# Designing a Minibinder Against a Response Regulator

How do you hold on to a greasy patch with a charged rim? Our target, a two-component response regulator protein from Pirellulaceae, presents leucine, methionine and phenylalanine on neighbouring helices, bordered by polar and charged side chains. A binder must cover the nonpolar groups without stranding the polar ones away from water.

The target: MQSLHVLVIEDDVDFANTLEMTLRASHHHVTVTHNWLSVMAKLRTDDFDLIVADVETPTGNGLTALEFLNQDDAVAKIEKVFVTGRDDAETMRRCREMNAAYLHKTPRVFAELDEFVRSICNTPARVHA

The starting design, an 87-residue minibinder: NSIRFSELSEDDPDLDAKIRARVREVVDLMFELEVDVKPSPSSSLSEEERKEILADMFARFVKFLLKNGKDLTALDRFEERLRRRLQ

Predicted starting complex, target first:
């Protein structure tokens, strides 16, 4: 199984820890942050394969933050999944426009995230061949 | 003398300088508290170079938020949380 370097941005520490444990159980490398300024710092120092993000964060709307960050082509190429309690059409539209996956925060979201990450690892277009 | 991020205005002729000063203060706090700023083992950049790069990105983010009419109070709350950790 391919191991990814995953950057998690989630302000709820317990939820972030559960996301981290889920991903580490599948042998991924996980960096957890709790605000978008920390994400900016990590993107300057490390390389990532996937960003797992909440829309509502203490430093602002995560869709807005990623729209800004995606102006850098290197960041735009990183796979993205939003894990959020928001389920309005605008949020879903903005995820689609940046080619980011969308997962609604339900009790099943951790299994769904693991399934999504596995699909990335198995997709030929996402494997460096 | 420091104004809050939420008090910044696009109409201010000194906007760029105020953004740079405010952003540098927050970046300095992040480095002092070691908030997510540890270097990659492969990085050859000095701490000051890393501060400059982050400050530039953060300043551009602040201008992006202002240009798009977005609320900046979340940045004030983040800075407040950092300052509380110093106490």
């Amino acid at each position: 199984m391919q191991s990814l370097h995953v950057l998690v941005i989630e302000d709820d520490v317990d939820f972030a820890n559960t996301l981290e444990m889920t991903l580490r159980a599948s042998h991924h490398h996980v960096t957890v942050t709790h605000n978008w300024l920390s994400v900016m710092a990590k993107l300057r120092t490390d390389d990532f394969d996937l960003i797992v993000a909440d829309v509502e964060t203490p430093t602002g709307n995560g869709l807005t933050a990623l729209e800004f960050l995606n102006q850098d082509d290197a960041v735009a190429k990183i796979e993205k999944v939003f894990v959020t309690g928001r389920d309005d059409a605008e949020t879903m539209r903005r995820c689609r426009e940046m080619n980011a996956a969308y997962l609604h925060k339900t009790p099943r979201v951790f299994a769904e995230l693991d399934e999504f990450v596995r699909s990335i690892c198995n997709t030929p277009a996402r494997v460096h061949a | 003398n420091s104004i809050r991020f939420s008090e910044l205005s696009e109409d201010d002729p000194d906007l760029d300088a105020k953004i740079r000063a405010r952003v540098r203060e927050v970046v300095d706090l992040m480095f002092e508290l070691e908030v997510d700023v540890k270097p990659s083992p492969s990085s050859s950049l000095s701490e000051e170079e890393r501060k400059e790069i982050l400050a530039d990105m953060f300043a551009r983010f602040v201008k992006f938020l202002l240009k798009n009419g977005k609320d900046l109070t979340a940045l004030d709350r983040f800075e407040e949380r950092l300052r509380r950790r110093l106490q």

Every structure and outcome here is computed, and none is measured. Each candidate is built from the baseline, the best design so far, and compared with it. All changes are in the binder, and target residues are identified as such.

## 1. K38E

Lys38 sits in a binder loop, making no consistent contact with the target. What is the predicted verdict on K38E? Beneficial, and this becomes the baseline. Glu38 forms a backbone hydrogen bond with target Lys42. Reversing the charge may help the loop approach that positive residue, although no salt bridge appears.

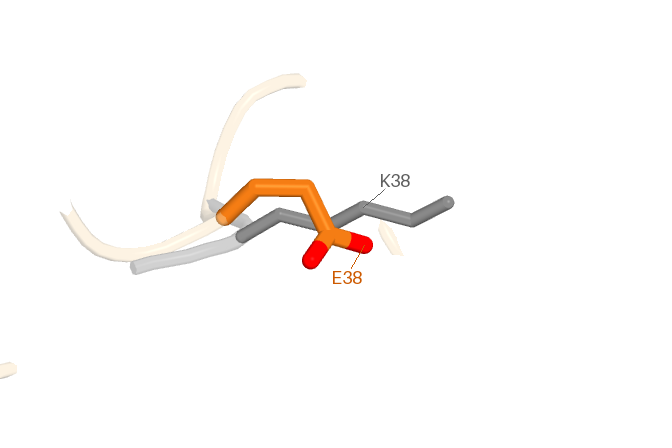
K38E, with the old side chain gray and the new one orange; target residues, blue in these close-ups, are too distant to appear here. In every panel, a dashed line is a polar contact in that particular model; the text counts only contacts that most of the models share.

## 2. F64H

Phe64, on helix 2, touches target Glu67, Phe68 and Gln71. Would you predict F64H to enhance affinity, reduce it or be neutral? To reduce it sharply. Of those partners, histidine keeps only Phe68. Its smaller, more polar ring probably covers this surface less well.

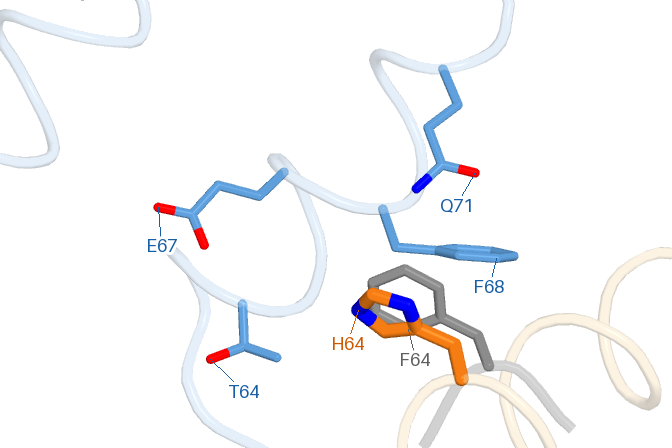
F64H with target Thr64, Glu67, Phe68 and Gln71.

## 3. M57L

Met57, on helix 2, rests against target Met40, Arg44 and Phe68. Should we expect M57L to leave binding intact, or change it? Change it for the better, by prediction, so Leu57 is carried forward. Leucine keeps all three partners, and binder Val35 gains a backbone hydrogen bond to target Ser38. A less flexible side chain may fill the same space at a lower entropic cost.

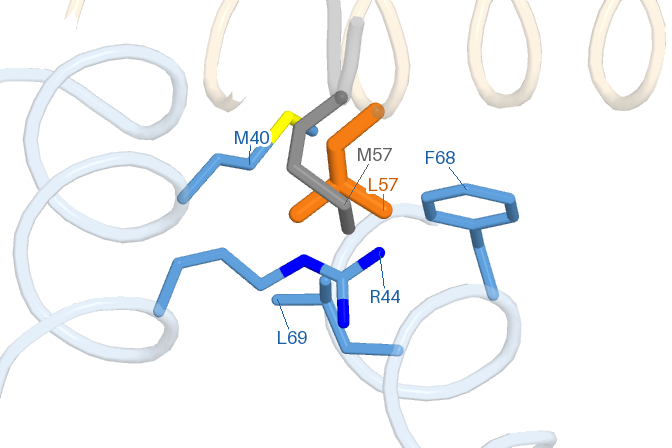
M57L with target Met40, Arg44, Phe68 and Leu69.

## 4. R81Y

Arg81, on helix 3, grazes target Pro58. Would R81Y lose grip on the target? Yes, the modelled grip loosens greatly. Tyrosine finds no lasting partner, and the loop at binder Val35 and Asp36 shifts its hydrogen bonds. So slight a lost contact hardly explains so large an effect.

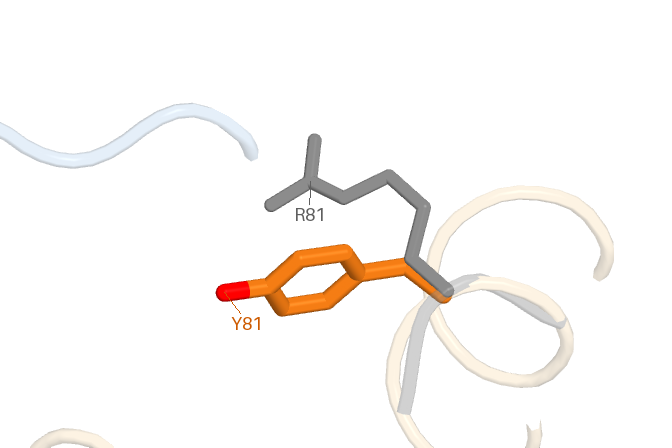
R81Y, with the old binder overlaid on the new pose and no target residue in range.

## 5. L54K and R60S

On helix 2, Leu54 touches target Met40 and Ala41, while Arg60 lies against target Phe68, near the like charge of target Arg44. What verdict is predicted for L54K with R60S? Strongly detrimental. Ser60 still reaches Phe68 and removes the charge pairing, but Lys54 loses Met40. A charge on the greasy patch is a plausible cause, though we cannot separate the two changes.

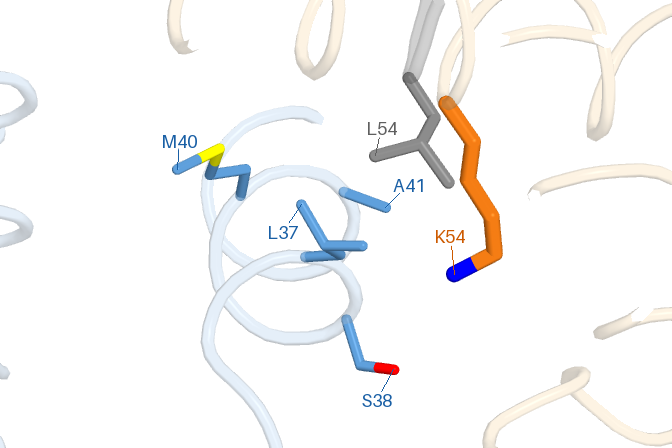
L54K with target Leu37, Ser38, Met40 and Ala41.

## 6. L54V and L65R

Leu54 covers target Met40 and Ala41, and Leu65, also on helix 2, brushes target Thr64. How would you classify L54V with L65R? As severely affinity-reducing in the prediction. The binder cannot be placed reliably, so we have no new contacts to read. Valine may be too short, or arginine may disturb the fold; neither is tested alone.

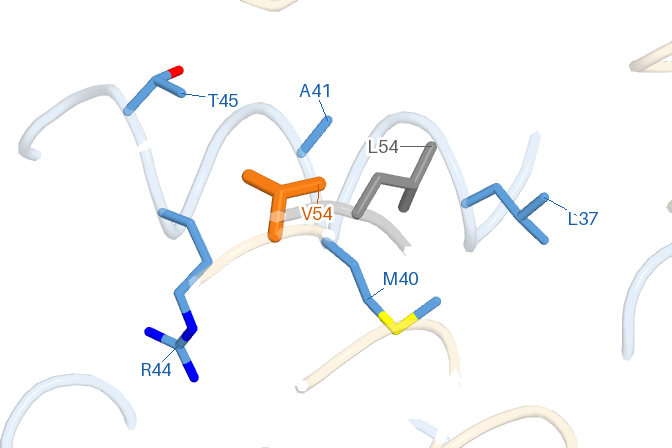
L54V with target Leu37, Met40, Ala41, Arg44 and Thr45.

## 7. F61M

Phe61, on helix 2, meets target Met40, Ala65 and Phe68. Does F61M leave predicted binding as it is? No, it changes it much for the worse. Methionine retains Met40 and Phe68 but misses Ala65. A flexible chain probably cannot fill the space that a broad, flat ring occupies.

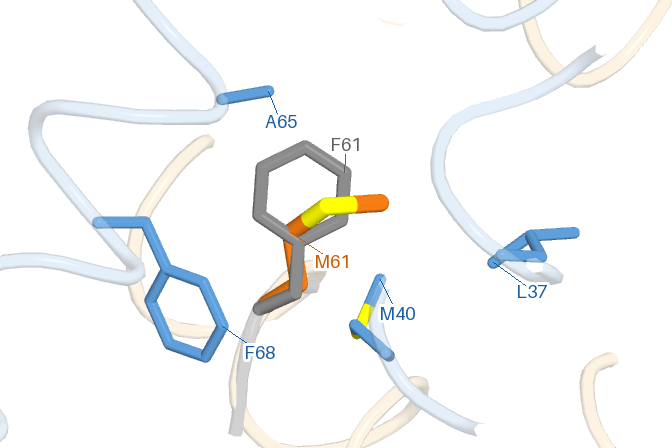
F61M with target Leu37, Met40, Ala65 and Phe68.

## 8. E38Y

Glu38 has its backbone hydrogen bond with target Lys42. If E38Y were made, would the grip slacken? Yes, considerably, according to the prediction. That bond survives, yet binder Leu54 loses target Met40 and binder Leu57 loses target Phe68. The bond alone is evidently not enough; glutamate's charge may help seat the binder.

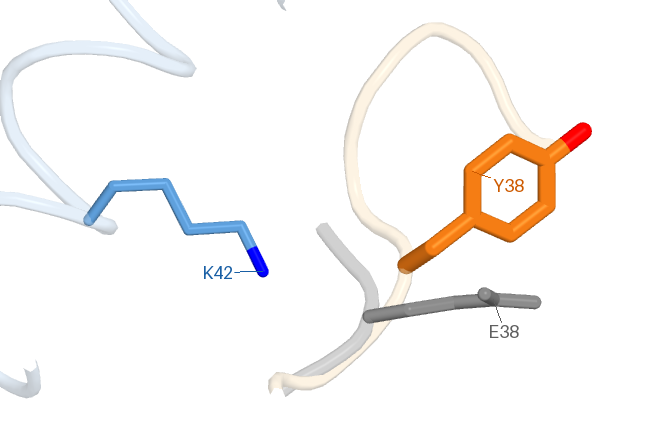
E38Y with target Lys42.

## 9. F78Q

Phe78, on helix 3, spans target Asn35, Leu37 and Thr59. Your verdict on F78Q? It is predicted to be highly detrimental. Glutamine keeps only Asn35, and a new salt bridge from binder Asp36 to target Lys42 does not rescue the candidate. A polar amide is probably a poor cover for leucine.

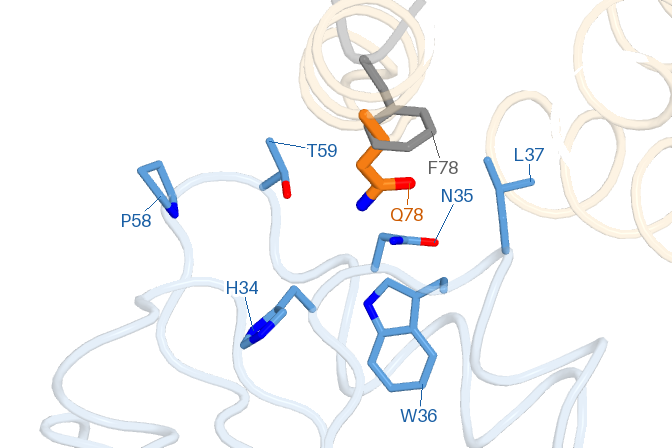
F78Q with target Asn35, Leu37, Thr59 and their neighbours.

## 10. L75V

Leu75, on helix 3, only just reaches target Thr59. Is L75V likely to raise affinity, lower it or do neither? Predicted affinity falls steeply. Valine loses that touch, and binder Leu57 loses target Phe68. Shorter and less suited to helices, valine may upset the binder's own packing.

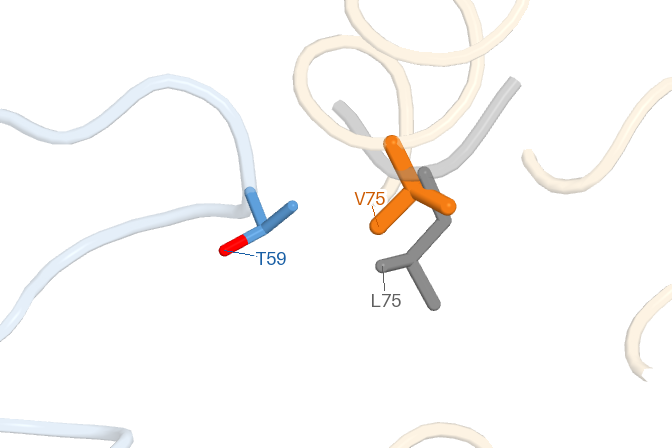
L75V with target Thr59.

## 11. V26I

Val26, on helix 1, makes glancing contact with target Leu37. Should we expect V26I to alter binding? Yes, for the worse, in the prediction. Isoleucine meets Leu37 more fully, but binder Val35 and Asp36 lose their hold on target Ser38 and His34, respectively, while Asp36 finds other contacts. The extra carbon may nudge the binder out of position.

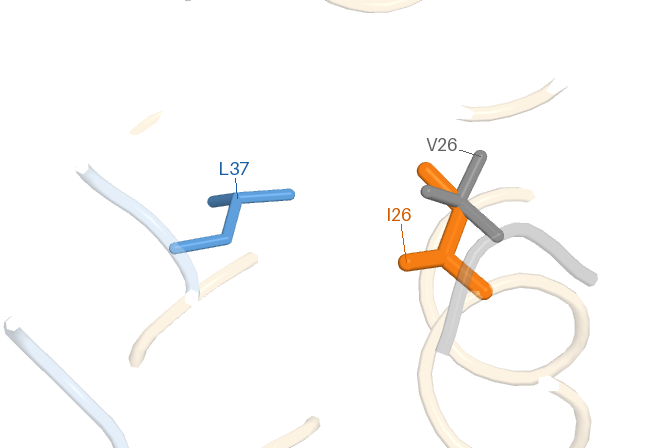
V26I with target Leu37.

## 12. N1G and F61Y

Asn1, at the binder's tip, has no regular target partner, while Phe61 contacts target Met40, Ala65 and Phe68. Would N1G with F61Y lose grip? No, the computed grip tightens, and both changes enter the baseline. Gly1 stays clear of the target, and Tyr61 keeps all three partners, as a retained ring might suggest. The contacts do not explain the gain, and neither change can claim it alone.

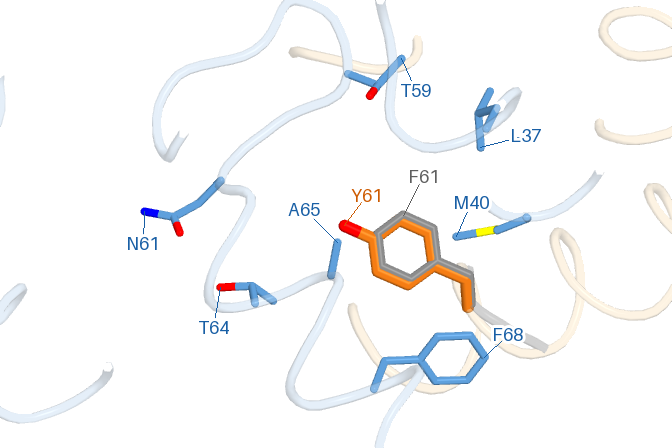
F61Y with target Met40, Ala65, Phe68 and nearby residues.

## 13. F78R

Phe78 lies across target Asn35, Leu37 and Thr59. What is the predicted verdict on F78R? Very detrimental. Arginine reaches the same three residues, so touching them is not sufficient. As with glutamine, a polar, flexible side chain probably makes a poor substitute for a nonpolar ring.

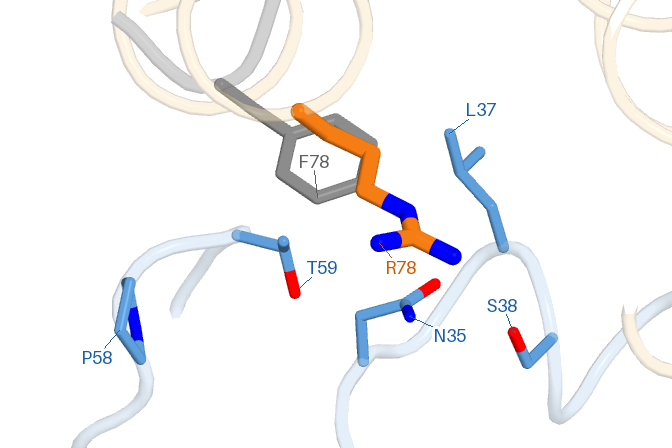
F78R with target Asn35, Leu37, Ser38, Pro58 and Thr59.

## 14. L54F

Leu54 sits against target Met40 and Ala41. Is L54F affinity-enhancing, affinity-reducing or neutral? Affinity-reducing, by prediction. Phenylalanine keeps both partners and adds target Leu37, so the contacts offer no explanation. Perhaps the larger ring crowds a space that leucine already fits.

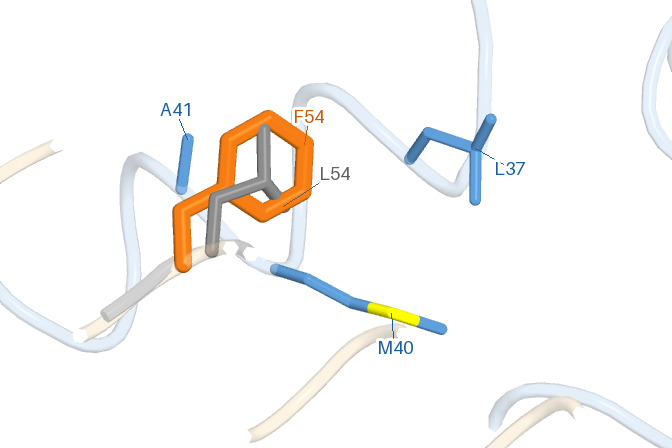
L54F with target Leu37, Met40 and Ala41.

## 15. F58E

Phe58, on helix 2, leans on target Leu37. Will binding stay intact with F58E? No, it is predicted to become far worse. Glutamate holds no stable contact, and the binder adopts a different pose. Burying a carboxylate against leucine would strip away its water with nothing in return, which may explain the move.

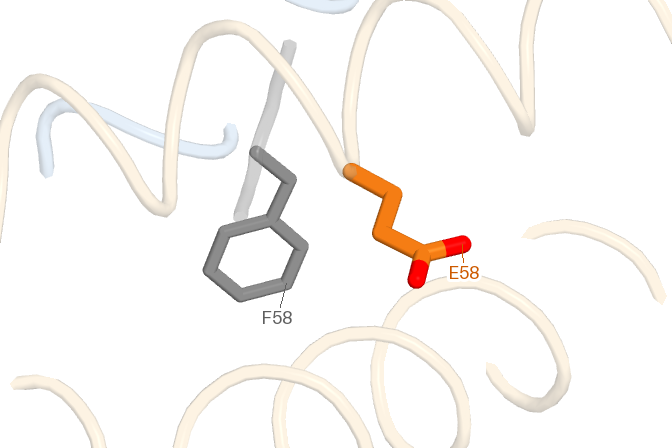
F58E, with the old binder overlaid on the new pose and no target residue near enough to draw.

## 16. E38W

Glu38 is linked to target Lys42 by a backbone hydrogen bond. Would E38W loosen the grip? Yes, drastically, in the prediction. Tryptophan gives up that bond and lies against target Arg44 and Thr45, while the nearby binder loop rearranges. As with tyrosine, aromatic bulk apparently cannot replace the negative charge.

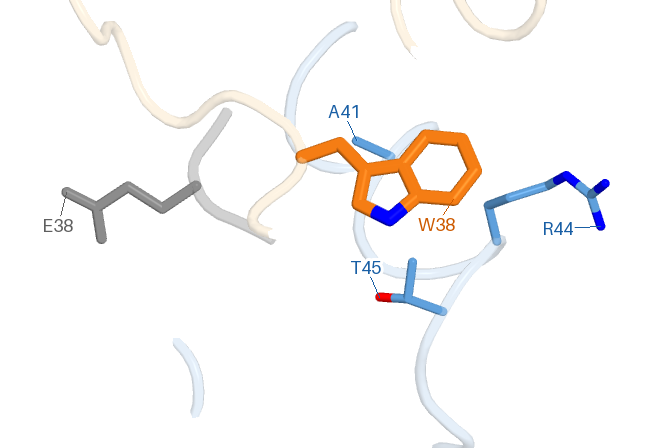
E38W with target Ala41, Arg44 and Thr45, the old binder overlaid on the new pose.

## 17. K70S and A74I

Lys70, in a loop, touches target Thr64 and sits near the like-charged target Arg94; Ala74, on helix 3, touches target Thr59. How do you judge K70S with A74I? The prediction is detrimental. Ser70 removes the charge pairing but loses Thr64, while Ile74 keeps Thr59 and adds target Pro58. Either the lost contact or the added bulk could be responsible.

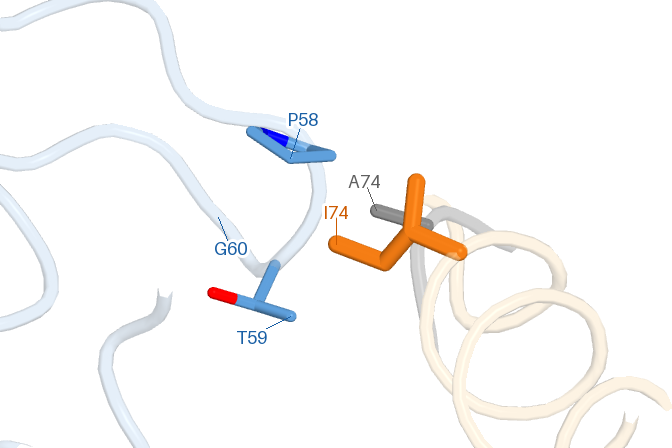
A74I with target Pro58, Thr59 and Gly60.

## 18. L75Y and F78M

Leu75 skims target Thr59, and Phe78 covers target Asn35, Leu37 and Thr59. Which way should L75Y with F78M move affinity, if at all? Far down, by prediction. Tyr75 lies against Thr59 and hydrogen-bonds to its backbone, while Met78 keeps only Asn35 and Leu37. Losing the ring at 78 would fit the earlier results, but tyrosine may share the blame.

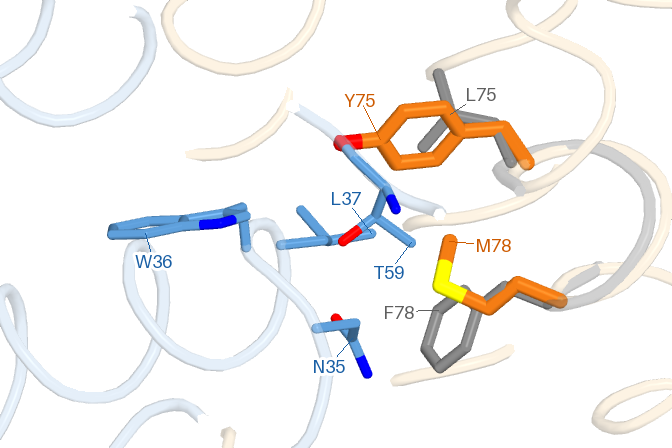
L75Y and F78M with target Asn35, Trp36, Leu37 and Thr59, the old binder overlaid on the new pose.

## 19. V26P

Val26 lightly touches target Leu37. Should we expect V26P to preserve binding or change it? Change it for the worse, the prediction says. Proline loses Leu37, and binder Leu54 and Leu57 lose target Met40 and Phe68, respectively. Lacking a backbone NH, proline probably distorts helix 1.

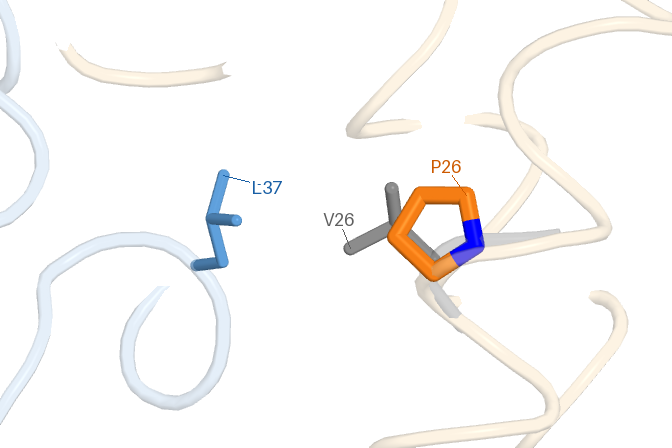
V26P with target Leu37.

## What does this target want?

The best design is candidate 12, carrying N1G, K38E, M57L and F61Y. It is predicted to bind far better than the starting design, with a confidently modelled interface.

Its sequence: GSIRFSELSEDDPDLDAKIRARVREVVDLMFELEVDVEPSPSSSLSEEERKEILADLFARYVKFLLKNGKDLTALDRFEERLRRRLQ

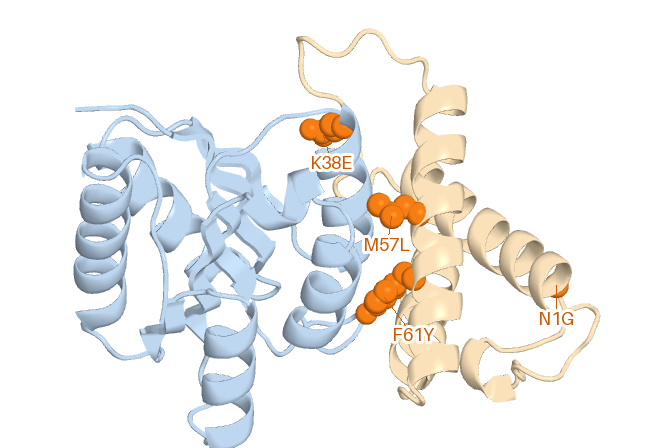
The final complex, with the target pale blue, the binder pale orange and the changed side chains as orange spheres.

The predictions favor a closely fitted, largely nonpolar face on helix 2. That means leucines at 54 and 57 against target Met40, an aromatic ring at 61 reaching target Met40, Ala65 and Phe68, and phenylalanine at 64 beside that same Phe68. Target Leu37 is covered by binder Phe58 and Phe78, together with Met30, which is never varied.

At the rim, they favor glutamate at 38 near target Lys42, over lysine or a large aromatic. Binder Val35, Asp36 and Ser40 add hydrogen bonds to target Ser38, His34 and Asp46, respectively. Val26, Leu75 and Arg81 fare better than their tested replacements, despite scarcely reaching the target.

What should you avoid? The predictions disfavor polar or charged replacements for the rings at 58, 64 and 78, a flexible chain at 61, extra bulk at 26 or 54, and proline at 26. On this surface, they reward fit and matching chemistry more than added contacts.